Client: My starting design is a 90-residue minibinder against a PDZ domain-containing protein from Rhabditida.

Target: MGDKNGGAPTMDIEIPMEEGEPLGATPNDKLIITKVQGGTIAEGKLRIGDQIIKVNGQSISDQTSFFKALRYAPPLARLTIIRWVLT

Starting design: SMEEAALRYLREITLAVIEAWKKGEADMEDVLELVRTVIEVAEKFPLLRELREVAEEILARILRVPEDDDEGMRRVLDEFEEFVRRLRGR

Predicted structure:
Amino acid sequence: MGDKNGGAPTMDIEIPMEEGEPLGATPNDKLIITKVQGGTIAEGKLRIGDQIIKVNGQSISDQTSFFKALRYAPPLARLTIIRWVLT
Amino acid sequence: SMEEAALRYLREITLAVIEAWKKGEADMEDVLELVRTVIEVAEKFPLLRELREVAEEILARILRVPEDDDEGMRRVLDEFEEFVRRLRGR
């Protein structure tokens, strides 16, 4: 998707994370965030509509590979995401 | 183009959040945040004016659904979903 790479806004979000700590954000099968739970490490960092494309530099495309990458991310999950709405 | 990419994104997130709501995996606040996001992104692109206007109308309708009226909420979201699915059709 060449146009998306030239037009889709990407950014890195760093989330300090302990082993076994739940992220608190729910991705769907395309890794689009559909819910962010209050009181979790994702709150204030991830938003509904963010689409996750990398974890610590590793490209991912499904929930299995995403959660596997998160398991090995502690102490820091650096998520590369597509976000169209800026604060 | 940026407009085509934005439209594809807005279609995808709308469908994703509506499906999550229907499964009980997202709540009313998540849907409201989605619709507000759709409005904000669509505002940036003149070609997405119709989507912005429909999303504003959907937001107003959602806010008028009684708290305990899941069927009323579902009707509004079904209409929004149908609209969003047609955005690629010509």

How does it sit?

Consultant: Its first two helices face the target. Binder M2, A5, A6, Y9, V41 and F45 surround target W84, while binder V17 and A20 rest against target T34. Binder D27 and D30 form salt bridges with target K35, and binder E12 with target K30. All structures and binding changes here come from a prediction model's assessment of each interface, not from measurement.

Client: Does S1E/A6L/I13Y compromise binding relative to the start?

Consultant: Yes, predicted binding falls sharply, so the start remains the current lead. Originally, binder S1 has no stable contact, A6 touches target W84, and I13 lies against target G49. Larger side chains at 6 and 13 may crowd those spots, but the variant cannot be placed reliably, and no mutation can be singled out.

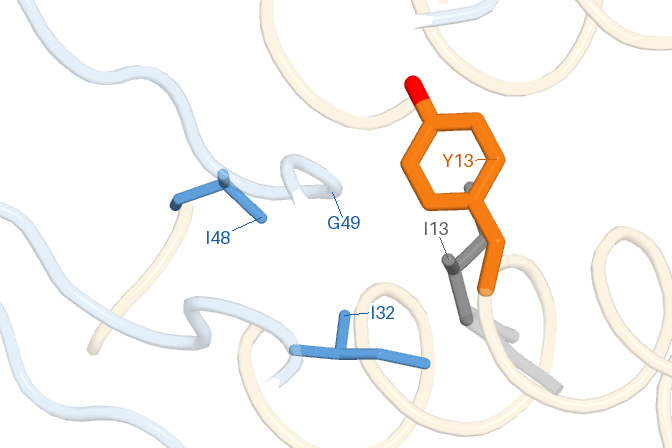
Binder I13Y near target I32, I48 and G49, with the old side chain gray, the new one orange and target residues blue. In every panel, a dashed line is a polar contact in that particular model; the text follows the consensus of the predictions, so the two can differ.

Client: Should I prioritize A6V/Y9Q/E33L?

Consultant: No, set it aside; computed binding is far weaker. In the current lead, binder A6 and Y9 touch target W84, Y9 also hydrogen-bonds to the backbone of target G49, and binder E33 meets target I48. The variant has no dependable pose to show which change matters.

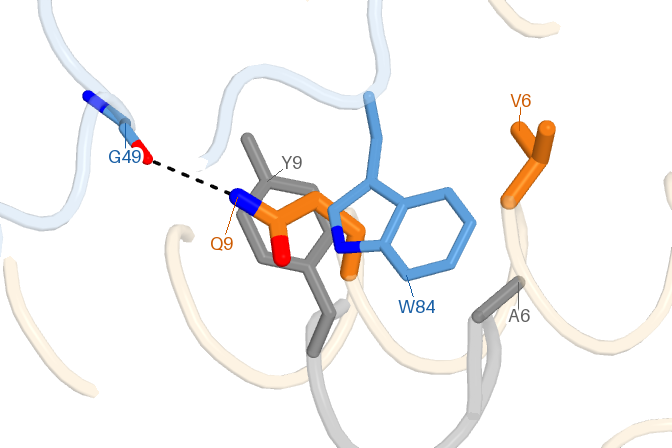
Binder Y9Q and A6V beside target G49 and W84.

Client: Does Y9Q alone retain, exceed or fall short of the current lead's binding?

Consultant: It is predicted to exceed it, and becomes the current lead. Glutamine gives up tyrosine's contacts with target G49, hydrogen-bonds to target Q51, and lies against target I82 and W84. A slim, flexible amide seems to suit this partly polar spot. The preceding decline therefore points to A6V, E33L or the combination.

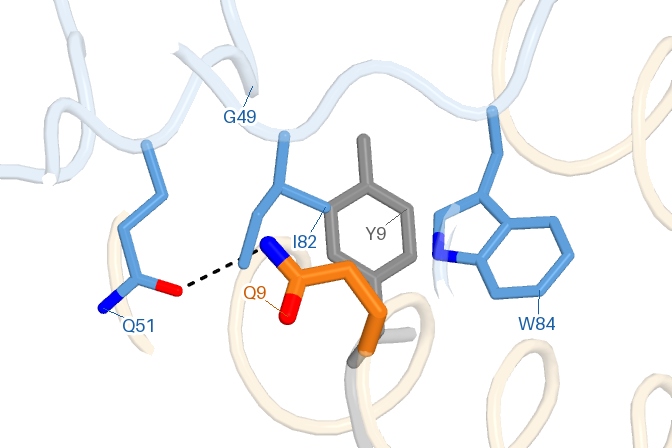
Binder Y9Q with target G49, Q51, I82 and W84.

Client: Does A5H tend to improve or spoil binding?

Consultant: It is expected to spoil it badly, so alanine stays. Binder A5 fits against target G6 and W84. There may be too little room for a histidine ring, though the variant's placement is too uncertain to confirm that.

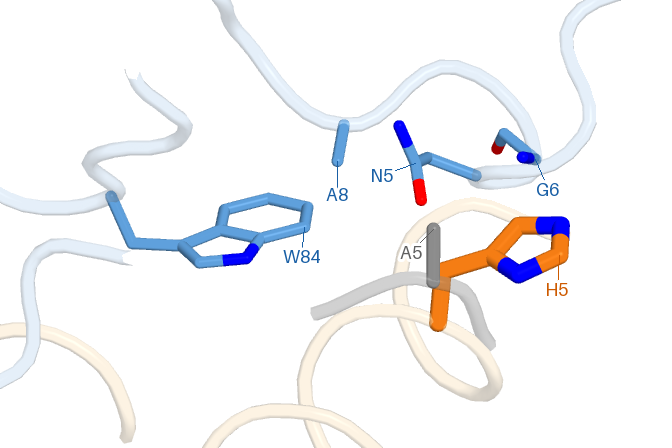
Binder A5H among target N5, G6, A8 and W84.

Client: What outcome would you anticipate from T37V?

Consultant: A predicted improvement, and it joins Y9Q in the current lead. Binder T37 only grazes target I48 and V85, whereas valine settles against target R47 and V85. Binder E33 and E40 also gain salt bridges with that arginine. Replacing a hydroxyl with a methyl probably suits the target's nonpolar valine and the arginine's hydrocarbon stem.

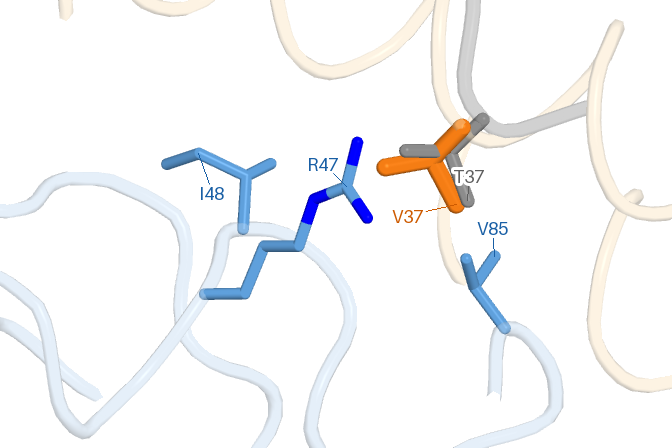
Binder T37V near target R47, I48 and V85.

Client: Would K44H bind more weakly than the current lead, or more strongly?

Consultant: Probably neither; the predictions are roughly equal, so it is not adopted. Lysine's hydrogen bond to the backbone of target W84 gives way to histidine packing against target L86. Binder Q9 regains a contact with target I82 that disappears with T37V, but packing on target V85 is lost. These changes may cancel.

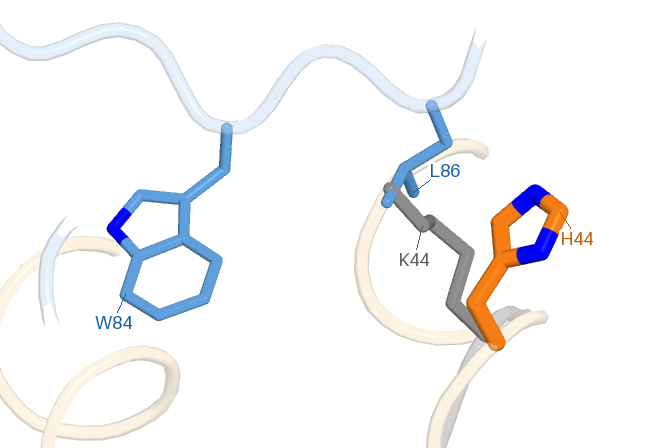
Binder K44H beside target W84 and L86.

Client: Does E12K compromise binding?

Consultant: No, modelled binding matches the current lead, which keeps E12. The salt bridge with target K30 disappears, and lysine leans on target I32 instead. The binder again gains contact with target I82 and loses it with V85. Tolerance of a charge reversal suggests this salt bridge is dispensable.

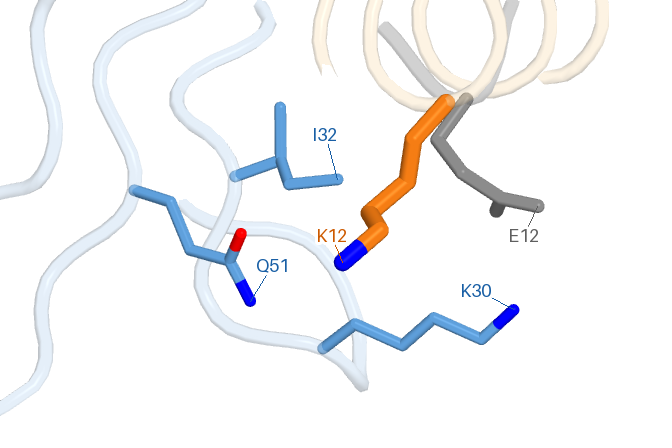
Binder E12K with target K30, I32 and Q51.

Client: Is D30N worth prioritizing?

Consultant: No, predicted binding drops steeply, so aspartate stays. Binder D30 touches target K35 and I48 and pairs with the lysine's charge; neutral asparagine keeps only the I48 contact. Binder D27 loses its own bridge to that lysine, and binder A16 and V37 part from target I32 and R47, respectively. Since size hardly changes, the negative charge probably anchors this region.

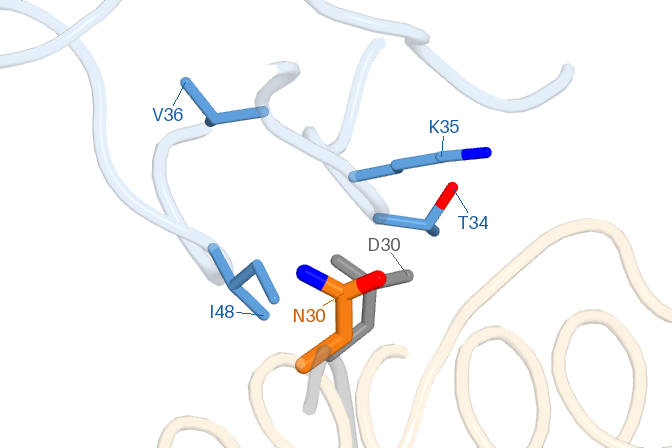
Binder D30N among target T34, K35, V36 and I48.

Client: Does D27E retain, exceed or fall short of the current lead's binding?

Consultant: It retains it in the predictions, and is not carried forward. The longer glutamate loses the salt bridge and only brushes target K35. Meanwhile, binder D30 gains a hydrogen bond to the backbone of target V36, and binder E12 touches target I32. Either these compensate, or the bridge from position 27 contributes little.

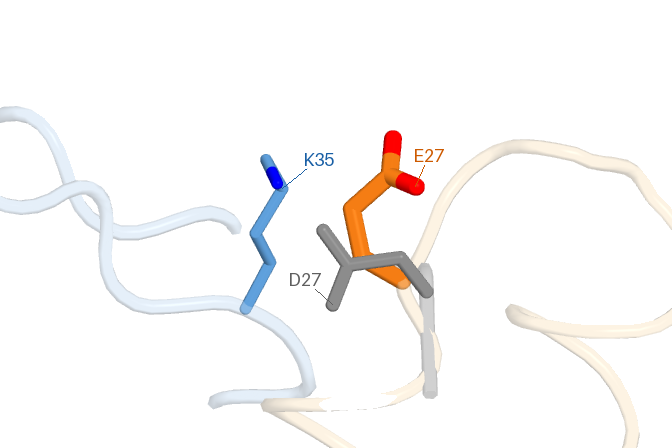
Binder D27E beside target K35.

Client: Is K44L likely to improve binding or spoil it?

Consultant: It is predicted to do neither, so the current lead stands. Like histidine, leucine trades the backbone hydrogen bond at target W84 for contact with target L86, while the binder's packing on target V85 lapses. This position seems to accept either polar or nonpolar contact.

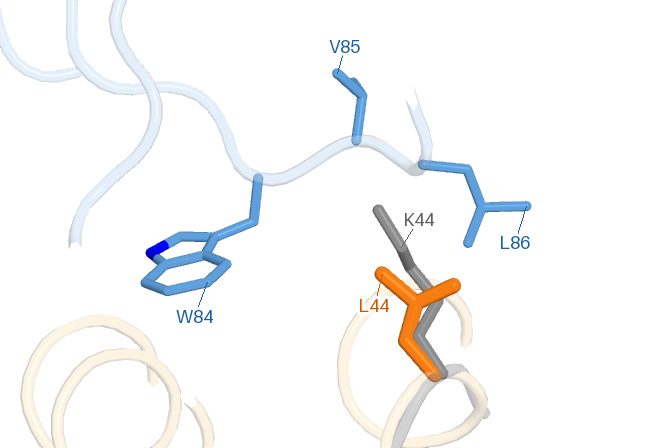
Binder K44L near target W84, V85 and L86.

Client: What would you expect from V17N/D30W/L34W?

Consultant: A large decline in computed binding, so none is kept. In the current lead, binder V17 meets target T34, binder D30 pairs with target K35, and binder L34 skims target I48. Removing the charge at 30 is a plausible cause, given D30N, but added bulk or the polar asparagine could contribute. No trustworthy pose is available to settle it.

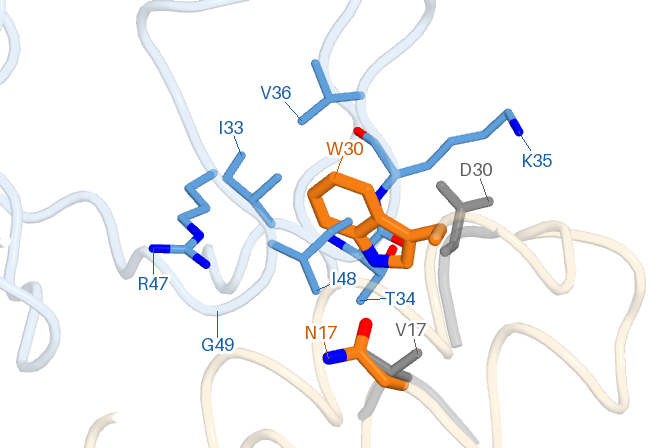
Binder D30W and V17N, overlaid on the earlier design's pose, near target T34, K35, R47 and I48.

Client: Would A5E bind more weakly or more strongly?

Consultant: About equally, by prediction, and A5 stays. Glutamate preserves alanine's contact with target W84, and binder E12 picks up target I32. Size alone therefore cannot explain A5H; perhaps a flexible chain can bend away where a rigid ring cannot.

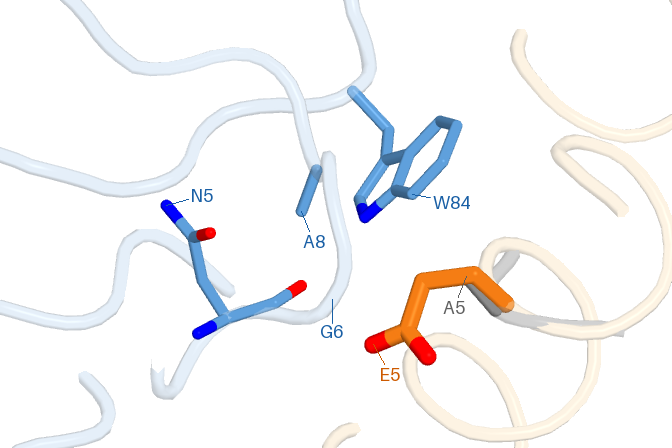
Binder A5E among target N5, G6, A8 and W84.

Client: Does A26S/E40P/K44H compromise binding?

Consultant: No, it is a predicted improvement and becomes the current lead. Binder A26 scarcely reaches target T34, but serine hydrogen-bonds to its backbone. Proline at 40 gives up glutamate's salt bridge with target R47 and contact with V85, only grazing target L86. Binder H44 swaps the backbone bond at target W84 for packing on L86, joined by binder V41.

Binder E33 and V37 also lose target R47, and V37 loses target V85, so those contacts appear replaceable. K44H alone changes little, which suggests a role for serine, proline or the combination, but nothing separates them.

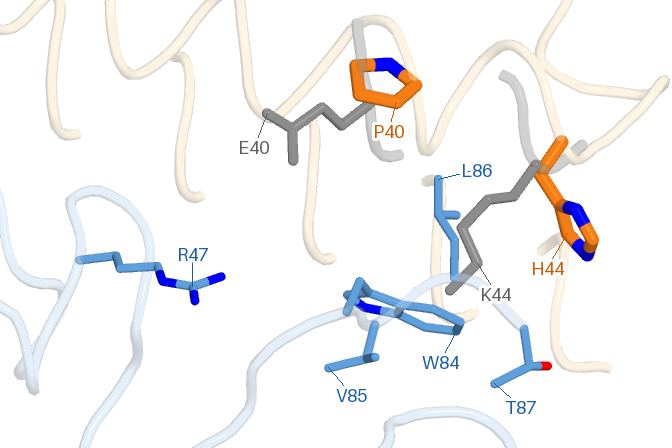
Binder K44H and E40P with target R47, W84, V85, L86 and T87.

Client: Should I prioritize V41T?

Consultant: No, expected binding falls, so valine stays. Binder V41 touches target W84 and L86, while threonine keeps only W84. The shapes are similar, so the hydroxyl is probably a poor match for this hydrophobic patch, echoing the preference at position 37.

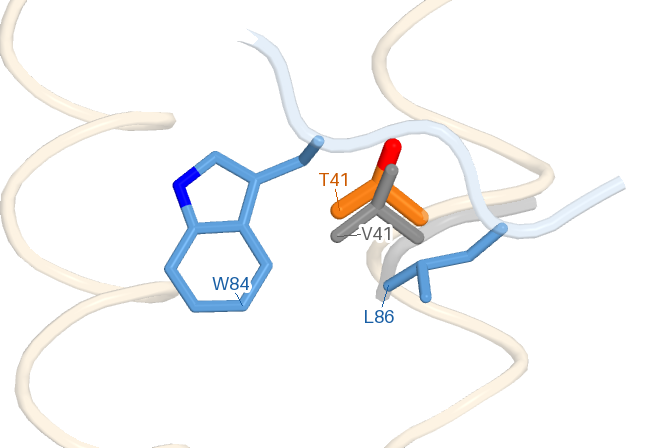
Binder V41T beside target W84 and L86.

Client: Does F45T retain, exceed or fall short of the current lead's binding?

Consultant: It is predicted to fall far short, and is dropped. Binder F45 lies against target W84, whereas threonine makes no lasting contact. Binder V41 also loses that tryptophan, and binder Q9 and I13 lose target I82 and I32, respectively. New contacts from binder E12 and V38 apparently cannot compensate. The aromatic ring may support the surrounding packing.

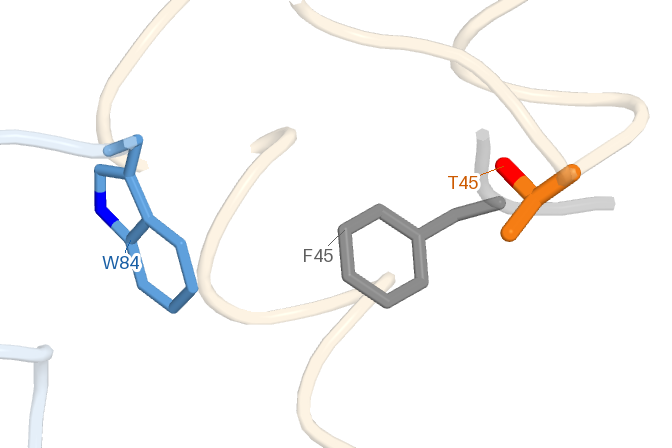
Binder F45T beside target W84.

Client: Does the reversion Q9Y tend to improve or spoil binding?

Consultant: It spoils modelled binding, so glutamine stays. Tyrosine still touches target I82 and W84, but hydrogen-bonds to the backbone of target G49 instead of to Q51. With the packing partners unchanged, the bond to target Q51 is a likely reason for glutamine's advantage.

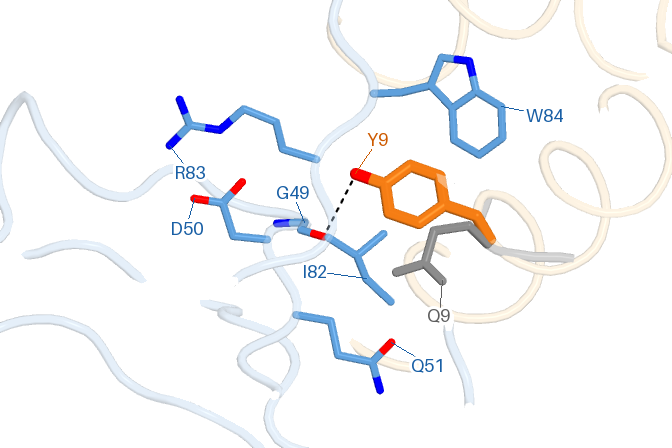
Binder Q9Y with target G49, Q51, I82 and W84.

Client: What outcome would you anticipate from A6E/E12F/E33R?

Consultant: A steep predicted decline, leaving the current lead unchanged. There, binder A6 touches target W84, binder E12 pairs with target K30, and binder E33 meets target I48. A charge beside the tryptophan, or an arginine near target R47, could be unfavorable. With the variant's position uncertain, the cause remains open.

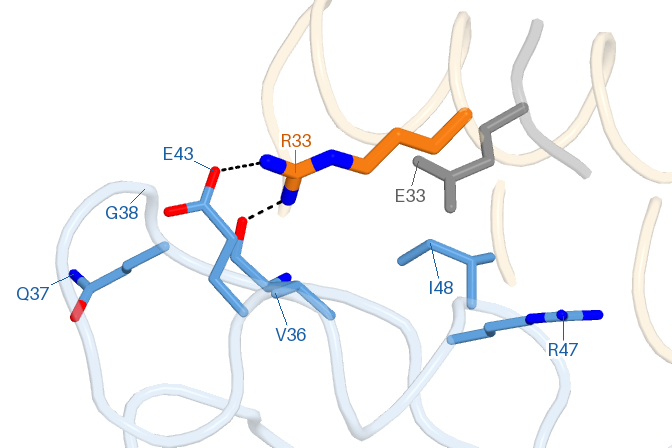
Binder E33R near target V36, E43, R47 and I48.

Client: Which design comes out best overall?

Consultant: The one carrying Y9Q/A26S/T37V/E40P/K44H. Its predicted binding is far better than the starting design's, and its interface is modelled with confidence.

Final design: SMEEAALRQLREITLAVIEAWKKGESDMEDVLELVRVVIPVAEHFPLLRELREVAEEILARILRVPEDDDEGMRRVLDEFEEFVRRLRGR

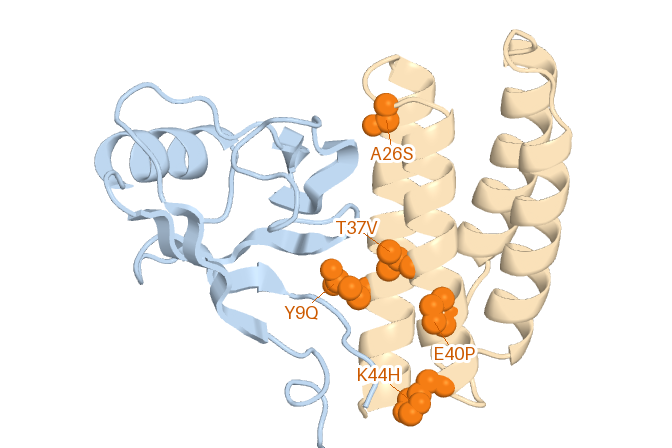
The final complex, with the target pale blue, the binder pale orange and side chains that differ from the start as orange spheres.

Client: What does this target want from a binder?

Consultant: The predictions favor hydrophobic packing around target W84 and L86, with aromatic F45 and nonpolar V41 on the binder. They also favor aspartate at binder position 30 facing target K35, glutamine at 9 reaching target Q51, and valine over threonine at 37. Binder S26, P40 and H44 are supported as a set. Binder positions 12, 27 and 44 tolerate the single mutations discussed, and 5 accepts alanine or glutamate.

On the binder, the predictions argue against neutralizing D30, placing threonine at 41 or 45, histidine at 5, or tyrosine at 9. Keeping position 6 small is prudent, although larger residues there appear only alongside other mutations.